Engineer: The target is a DUF4313 domain-containing protein from Bacteroidales.

Target sequence: METKTIIIEGREFNLIRFKNEWVFPFITTYECGLGSPIAFMLYYLVGDSLEYYTCVTVNLPECKRSAGCQFIDTNNNDSNILDWLEENKFGERTNRIGTSGFCTYPEFDFYKGEKFHEYKKMSENL

Starting minibinder sequence: GMTREEKIKYYFEEIEKTAEKINALMDELEKPGLSKEERKRIIERIKELERELDRLIRELFEVLQ

Predicted starting complex, target first:
């Protein structure tokens, strides 16, 4: 995994590669739902600042979801997003899906990812 | 004592066990016929397990550094 550390306004950010960009995975939780529903966002480096790029996850409160898992927004994100998540050790695909309208969303198990736990803690310390 | 690899395995196993308990309790909430009090107790138990999970994740983070 290629990484880069920068300092912005006295705070250290460990960036990783997403396509041709340097990104910081910002991990928090959605307010709605039990089991601490994971929200996984990407911020990207623009000049000397981090700016919002995308939300990788989608929260589907009406769908059954396992703790540590969340649905991935493969409809609004790059087609390789699941591969990118696994390659960077954020977790593993499950064989479950969620449905909302005409869209399907694969479930991803973040609790199995070493990098998920690292970036969740880093995100909490911001 | 435990090696770094053994600690990492231990914490992932404990996180998985705790998540499975939460999943089982969330399944219980879907059963028909639960009283308000039964539902409240299950939700409180889920939140206790979420706090335990947060502790395990913090400890794993320290091992991973």

Analyst: Every structure and binding outcome discussed here is a computational prediction, not a measurement.

Engineer: Would you expect R58D, in the binder's second helix, to loosen its hold on the target?

Analyst: No, it is predicted to tighten it. Arg58 only grazes the target's Lys121, another positive residue, whereas Asp58 forms a salt bridge with it. Asp58 also sits near the target's negative Glu124, but the binder's Asp54 no longer does. Pairing opposite charges probably accounts for the gain, and this design becomes the incumbent.

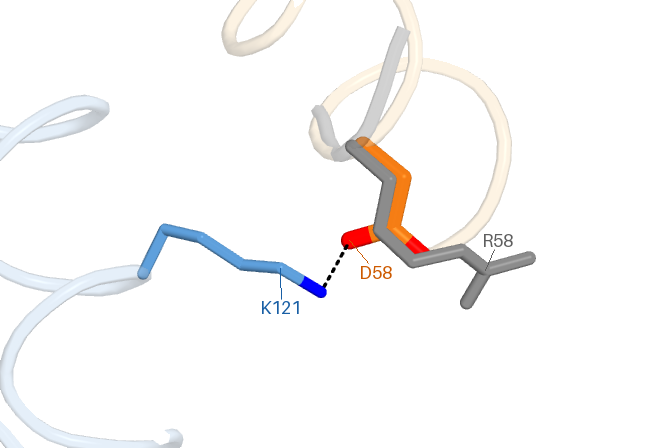
R58D beside the target's Lys121, with the old side chain in gray, the new one in orange and the target in blue. Only one of the repeated predictions is pictured each time, with dashes for its possible hydrogen bonds; the text follows the consensus of the predictions, so the two can differ.

Engineer: Is I15F, in the first helix, an upgrade over the incumbent for binding?

Analyst: No, it's a predicted downgrade. Ile15 rests against the target's Tyr111, while Phe15 meets His117 instead. The binder's Ala19 also loses Tyr111, and its Ile57 loses His117, which suggests that the bulky ring disturbs the surrounding fit. Ile15 stays.

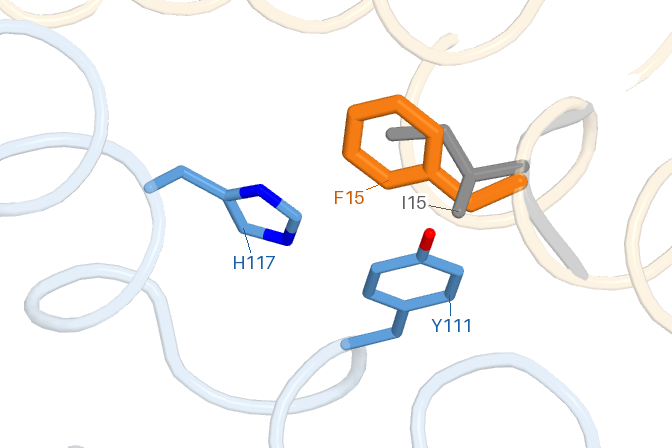
I15F with the target's Tyr111 and His117.

Engineer: Does L64R, at the end of the second helix, weaken or strengthen the association?

Analyst: It weakens it in the prediction. Leu64 lies against the target's Glu114 and Glu118. Arg64 keeps Glu114 and forms a salt bridge with it, but gives up Glu118. The new charge pair apparently does not make up for leucine's packing, so Leu64 stays.

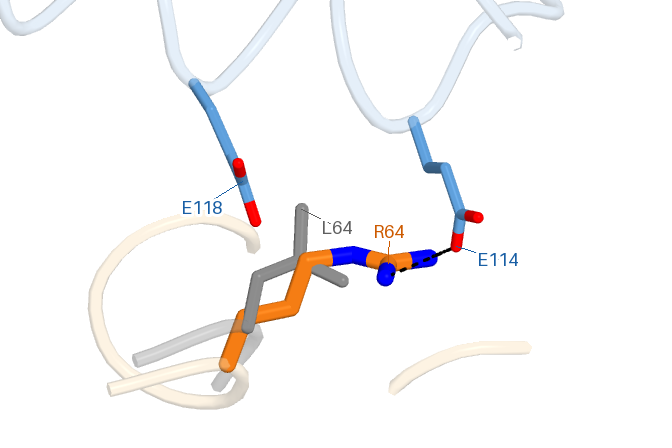
L64R with the target's Glu114 and Glu118.

Engineer: After F12E, in the first helix, how well does the binder bind?

Analyst: Far less well, according to the prediction. Phe12 spreads its ring across the target's Lys112, Gly113, Glu114 and His117. With glutamate there, the binder cannot be placed reliably, so its new contacts are unknown. Losing that broad nonpolar surface is the likely cause.

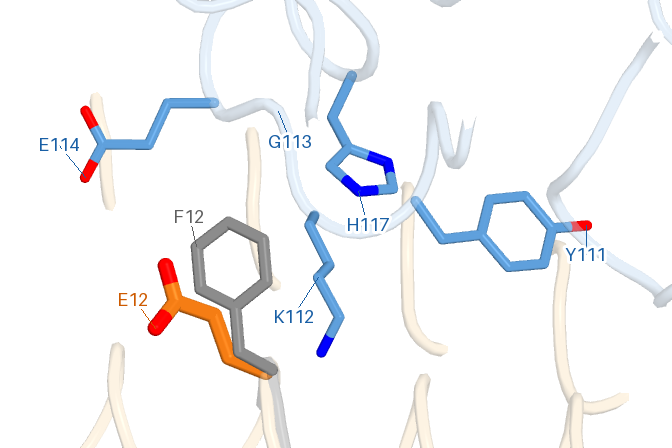
F12E laid onto the incumbent's pose, with the target's Tyr111 through Glu114 and His117.

Engineer: Would F12D tighten or loosen the grip?

Analyst: It is expected to loosen it greatly. Again, no dependable arrangement of the complex emerges. Aspartate is short and charged, and presumably cannot cover the target surface from Lys112 to His117 as the ring does.

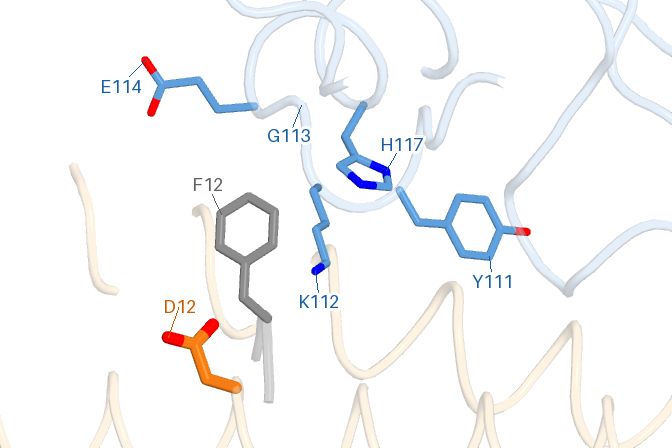
F12D with the target's Tyr111 through Glu114 and His117.

Engineer: Would you expect K47I, in the second helix, to loosen the hold?

Analyst: Yes, the modelled hold is much looser. Lys47 has no consistent contact with the target, yet the Ile47 design has no reliable binding position. The contacts don't explain this result. Lys47 stays.

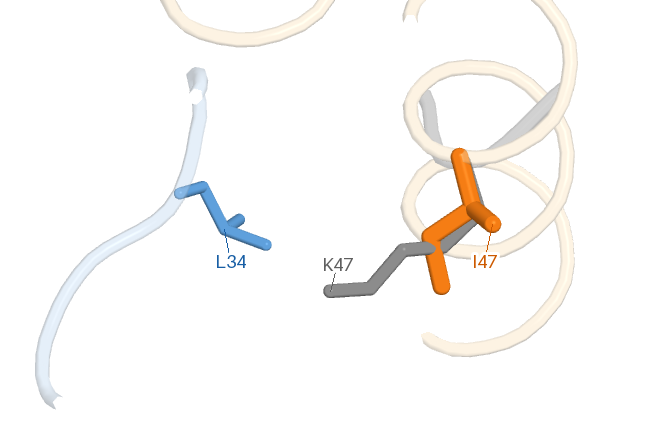
K47I with the target's Leu34.

Engineer: Is E50A, a turn further along that helix, an upgrade?

Analyst: No, it's a large predicted downgrade. Glu50 lies against the target's Gly35 and hydrogen-bonds to the loop backbone at Gly35 and Ser36. Alanine's methyl group cannot make such bonds, and the binder's placement becomes uncertain. Glu50 seems to anchor the binder to this loop, and it stays.

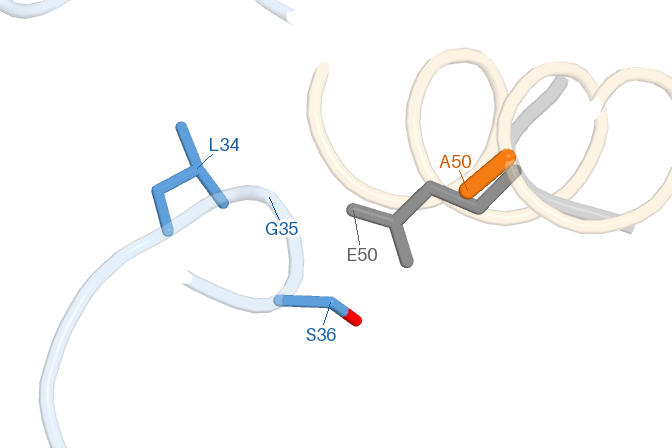
E50A with the target's Leu34, Gly35 and Ser36.

Engineer: Does F12R weaken or strengthen the association?

Analyst: It sharply weakens the computed association. Phe12's packing is removed, and no trustworthy pose shows what arginine does instead. Since both positive and negative replacements fare badly, the site probably favors a flat, nonpolar ring over either charge. The incumbent still carries only R58D.

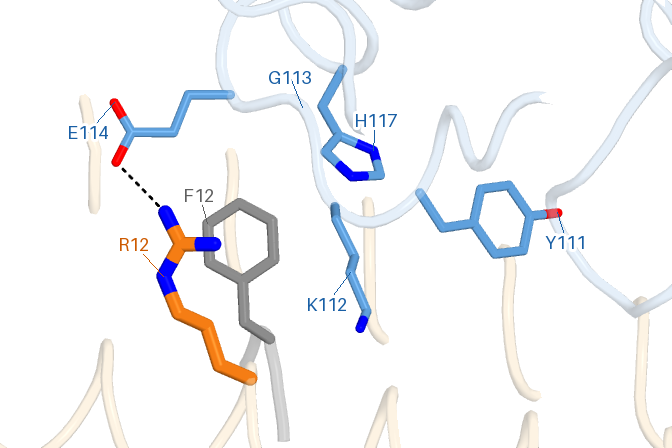
F12R with the target's Tyr111 through Glu114 and His117.

Engineer: After L53I, in the second helix, how well does the binder bind?

Analyst: Far better, the prediction says. Leucine and isoleucine both pack against the target's Tyr111, so the differences appear elsewhere. The binder's Met26 gains the target's Ser66 and Ala67, and its Glu30 forms a salt bridge with the target's Lys64. Isoleucine branches closer to the backbone, which may seat the binder so that its first helix meets that loop better. L53I joins R58D in the incumbent.

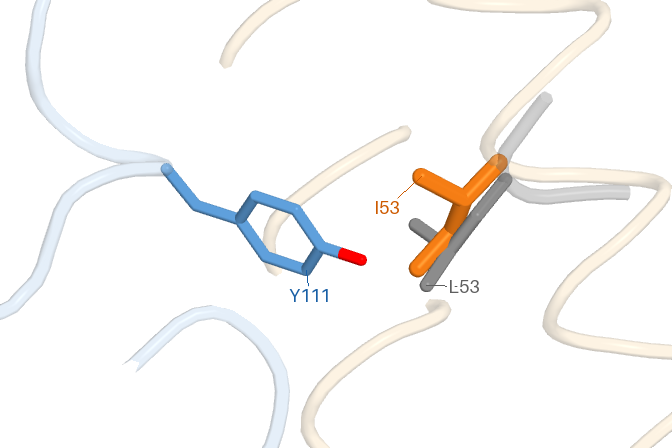
L53I with the target's Tyr111.

Engineer: Would F12Y tighten or loosen the grip?

Analyst: Loosen it, by the prediction. Tyr12 keeps the target's Glu114 and His117 and adds a hydrogen bond to the Glu114 backbone, but loses Lys112 and Gly113. Accommodating the hydroxyl may shift the ring, so even this modest added polarity seems unwelcome. Phe12 stays.

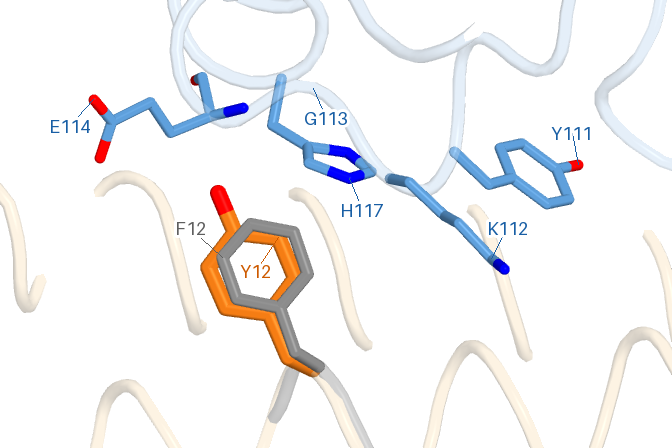
F12Y with the target's Tyr111 through Glu114 and His117.

Engineer: Would you expect F61V, late in the second helix, to loosen the hold?

Analyst: No, the predicted hold tightens. Phe61 touches the target's Glu118, Lys121 and Met122, while Val61 sits against His117 and Lys121. The binder's Glu16 gains a salt bridge to the target's Lys112, and its Glu30 loses the one to Lys64. A compact side chain may settle more easily against this target helix. F61V is carried forward.

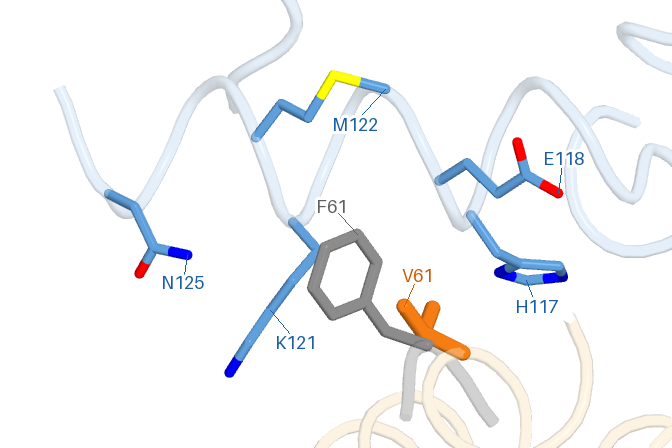
F61V with the target's His117, Glu118, Lys121 and Met122.

Engineer: Is I22M, in the first helix, an upgrade over that incumbent?

Analyst: No, it's modelled as a downgrade. Either side chain contacts the target's Ala67, but with Met22, the binder's Met26 and Ile46 both lose the target's Leu34. The stiffer, branched isoleucine may support the neighboring packing better, and it stays.

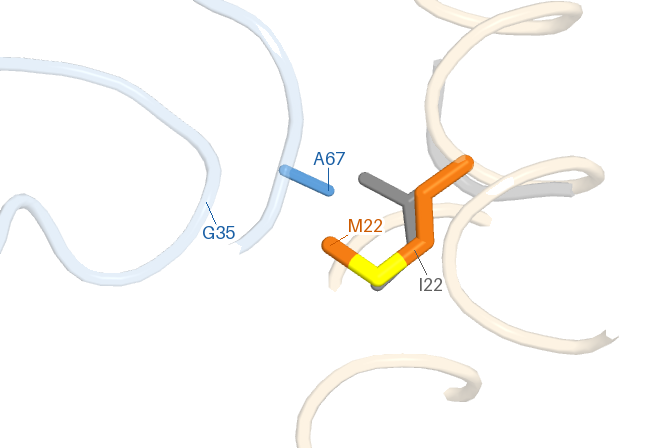
I22M with the target's Gly35 and Ala67.

Engineer: Does M26L, a turn further along, weaken or strengthen the association?

Analyst: It is predicted to weaken it greatly. Met26 spans separate target loops at Leu34 and Ala67, while Leu26 reaches only Leu34. On the binder, Glu30 regains its bridge to the target's Lys64, but Glu16 loses its bridge, Ile46 loses Leu34, and Glu50 loses its hydrogen bond to Gly35. Methionine's longer reach probably matters here, so Met26 stays.

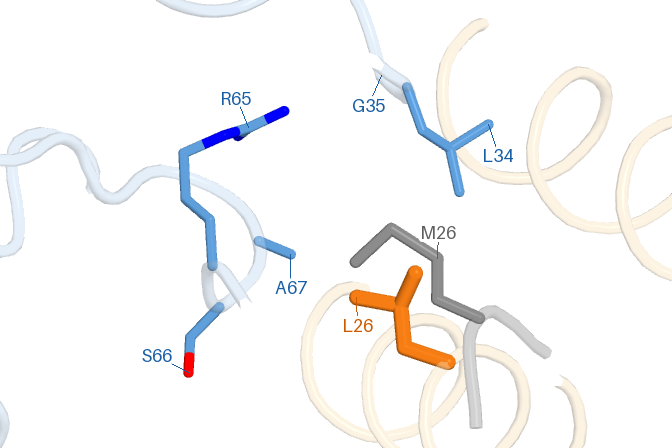
M26L with the target's Leu34, Gly35 and Arg65 through Ala67.

Engineer: After E30W, at the end of the first helix, how well does the binder bind?

Analyst: About as well as before, in the prediction. Glu30 only brushes the target's Lys64, whereas Trp30 covers Leu34, Glu62, Cys63 and Lys64. The binder's Leu29, Glu50 and Asp54 gain contacts with the target's Leu34, Ser36 and Lys120, respectively. However, its Ile43 and Ile46 lose Leu34, and Glu50 loses its bond to Gly35. The gains and losses seem to cancel, and the incumbent stands.

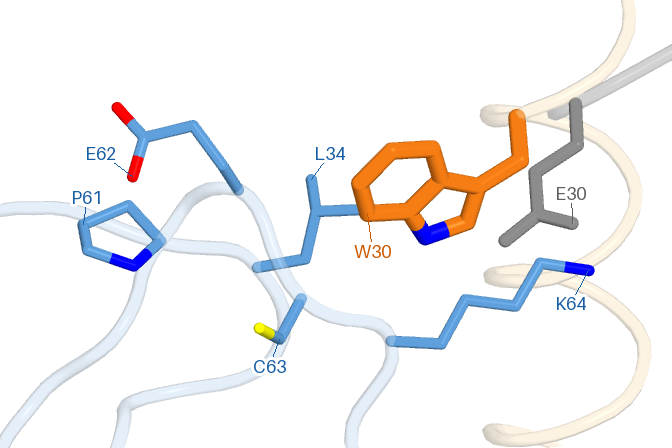
E30W with the target's Leu34 and Pro61 through Lys64.

Engineer: Would M26V tighten or loosen the grip?

Analyst: The computed grip is far looser. Valine keeps the target's Leu34 but misses Ala67, as leucine does. The binder's Ile43 and Ile46 lose Leu34, and its Glu16 loses Lys112, although Glu30 pairs with the target's Lys64. Both replacements point to a need for a long, unbranched side chain, and Met26 remains.

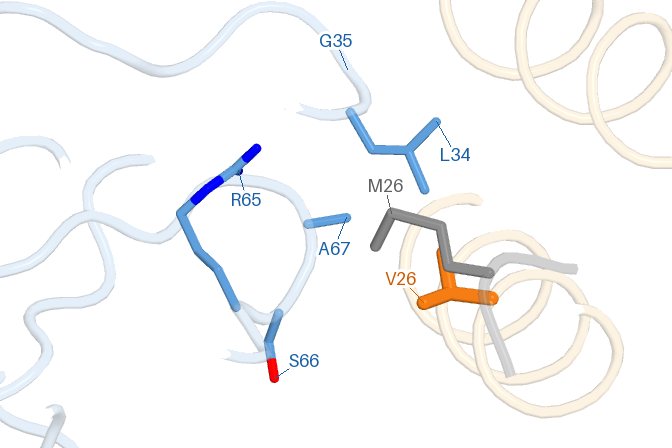
M26V with the target's Leu34, Gly35 and Arg65 through Ala67.

Engineer: Would you expect I57S, in the second helix, to loosen the hold?

Analyst: No, it is expected to tighten it. Ile57 simply leans on the target's His117, while Ser57 keeps that contact and adds a hydrogen bond. The binder's Asp54 gains a salt bridge to the target's Lys120, and its Asp58 packs against Lys121, though Glu16 loses its bridge. A small hydroxyl-bearing side chain plausibly suits the polar histidine and lets the helices draw closer. I57S is carried forward.

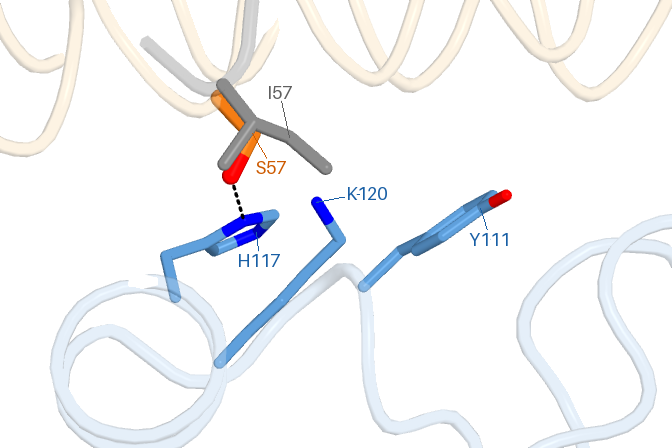
I57S with the target's Tyr111, His117 and Lys120.

Engineer: Is A19L, in the first helix, an upgrade?

Analyst: No, it's a predicted sideways move. Leu19 keeps alanine's contact with the target's Tyr111 and also reaches Ala67. The binder's Glu16 regains the target's Lys112, but its Ser57 loses packing against His117, and its Asp54 approaches the target's like-charged Glu124. These changes appear to balance, so Ala19 stays.

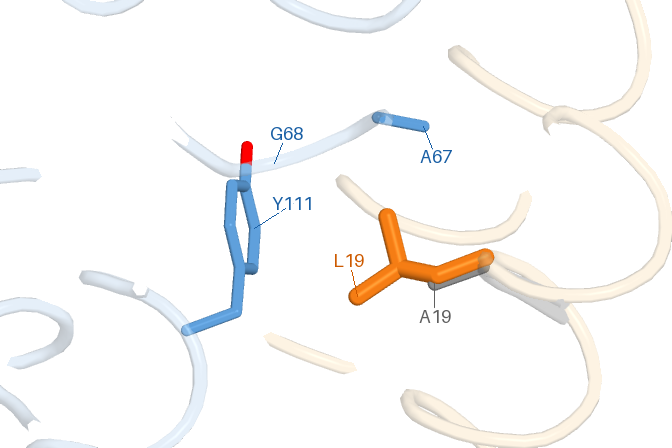
A19L with the target's Ala67, Gly68 and Tyr111.

Engineer: Which design comes out best overall?

Analyst: The one combining L53I, I57S, R58D and F61V. It is predicted to bind far better than the starting design, and its interface is modelled with confidence.

Final sequence: GMTREEKIKYYFEEIEKTAEKINALMDELEKPGLSKEERKRIIERIKELEREIDRLSDELVEVLQ

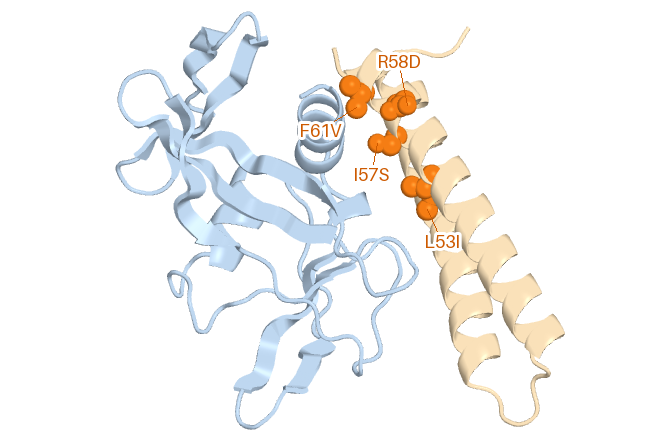
The final complex, with the target in pale blue, the binder in pale orange and the side chains that differ from the start as orange spheres.

Engineer: What does this target want from a binder?

Analyst: The predictions favor closely fitted nonpolar packing around the target's Tyr111, supplied by the binder's Ile15, Ala19 and Ile53. Shape matters there: isoleucine is much preferred to leucine at 53, and preferred to phenylalanine at 15, while 19 tolerates leucine. Nearby, binder position 12 favors phenylalanine, lying across the target's Lys112 to Glu114 and His117.

At the target's loops, they favor a long, flexible Met26 linking the target's Leu34 and Ala67, a branched Ile22 beside it, and Glu50 bonding to the target backbone at Gly35 and Ser36. The binder's Asn23, Asp27, Ile43 and Ile46 also contact these loops, though no mutation tests them.

Along the target helix bearing His117, Lys120 and Lys121, they favor a small hydrogen-bonding serine at binder position 57, a compact valine at 61 and leucine at 64, with Asp54 and Asp58 facing the lysines.

They argue against a charge or hydroxyl at binder position 12, shorter branched residues at 26, alanine at 50 and arginine at 58 or 64. Isoleucine at 47 also fares poorly, for reasons the contacts leave unclear. An extra salt bridge or a larger side chain does not reliably improve predicted binding when existing packing is lost in exchange.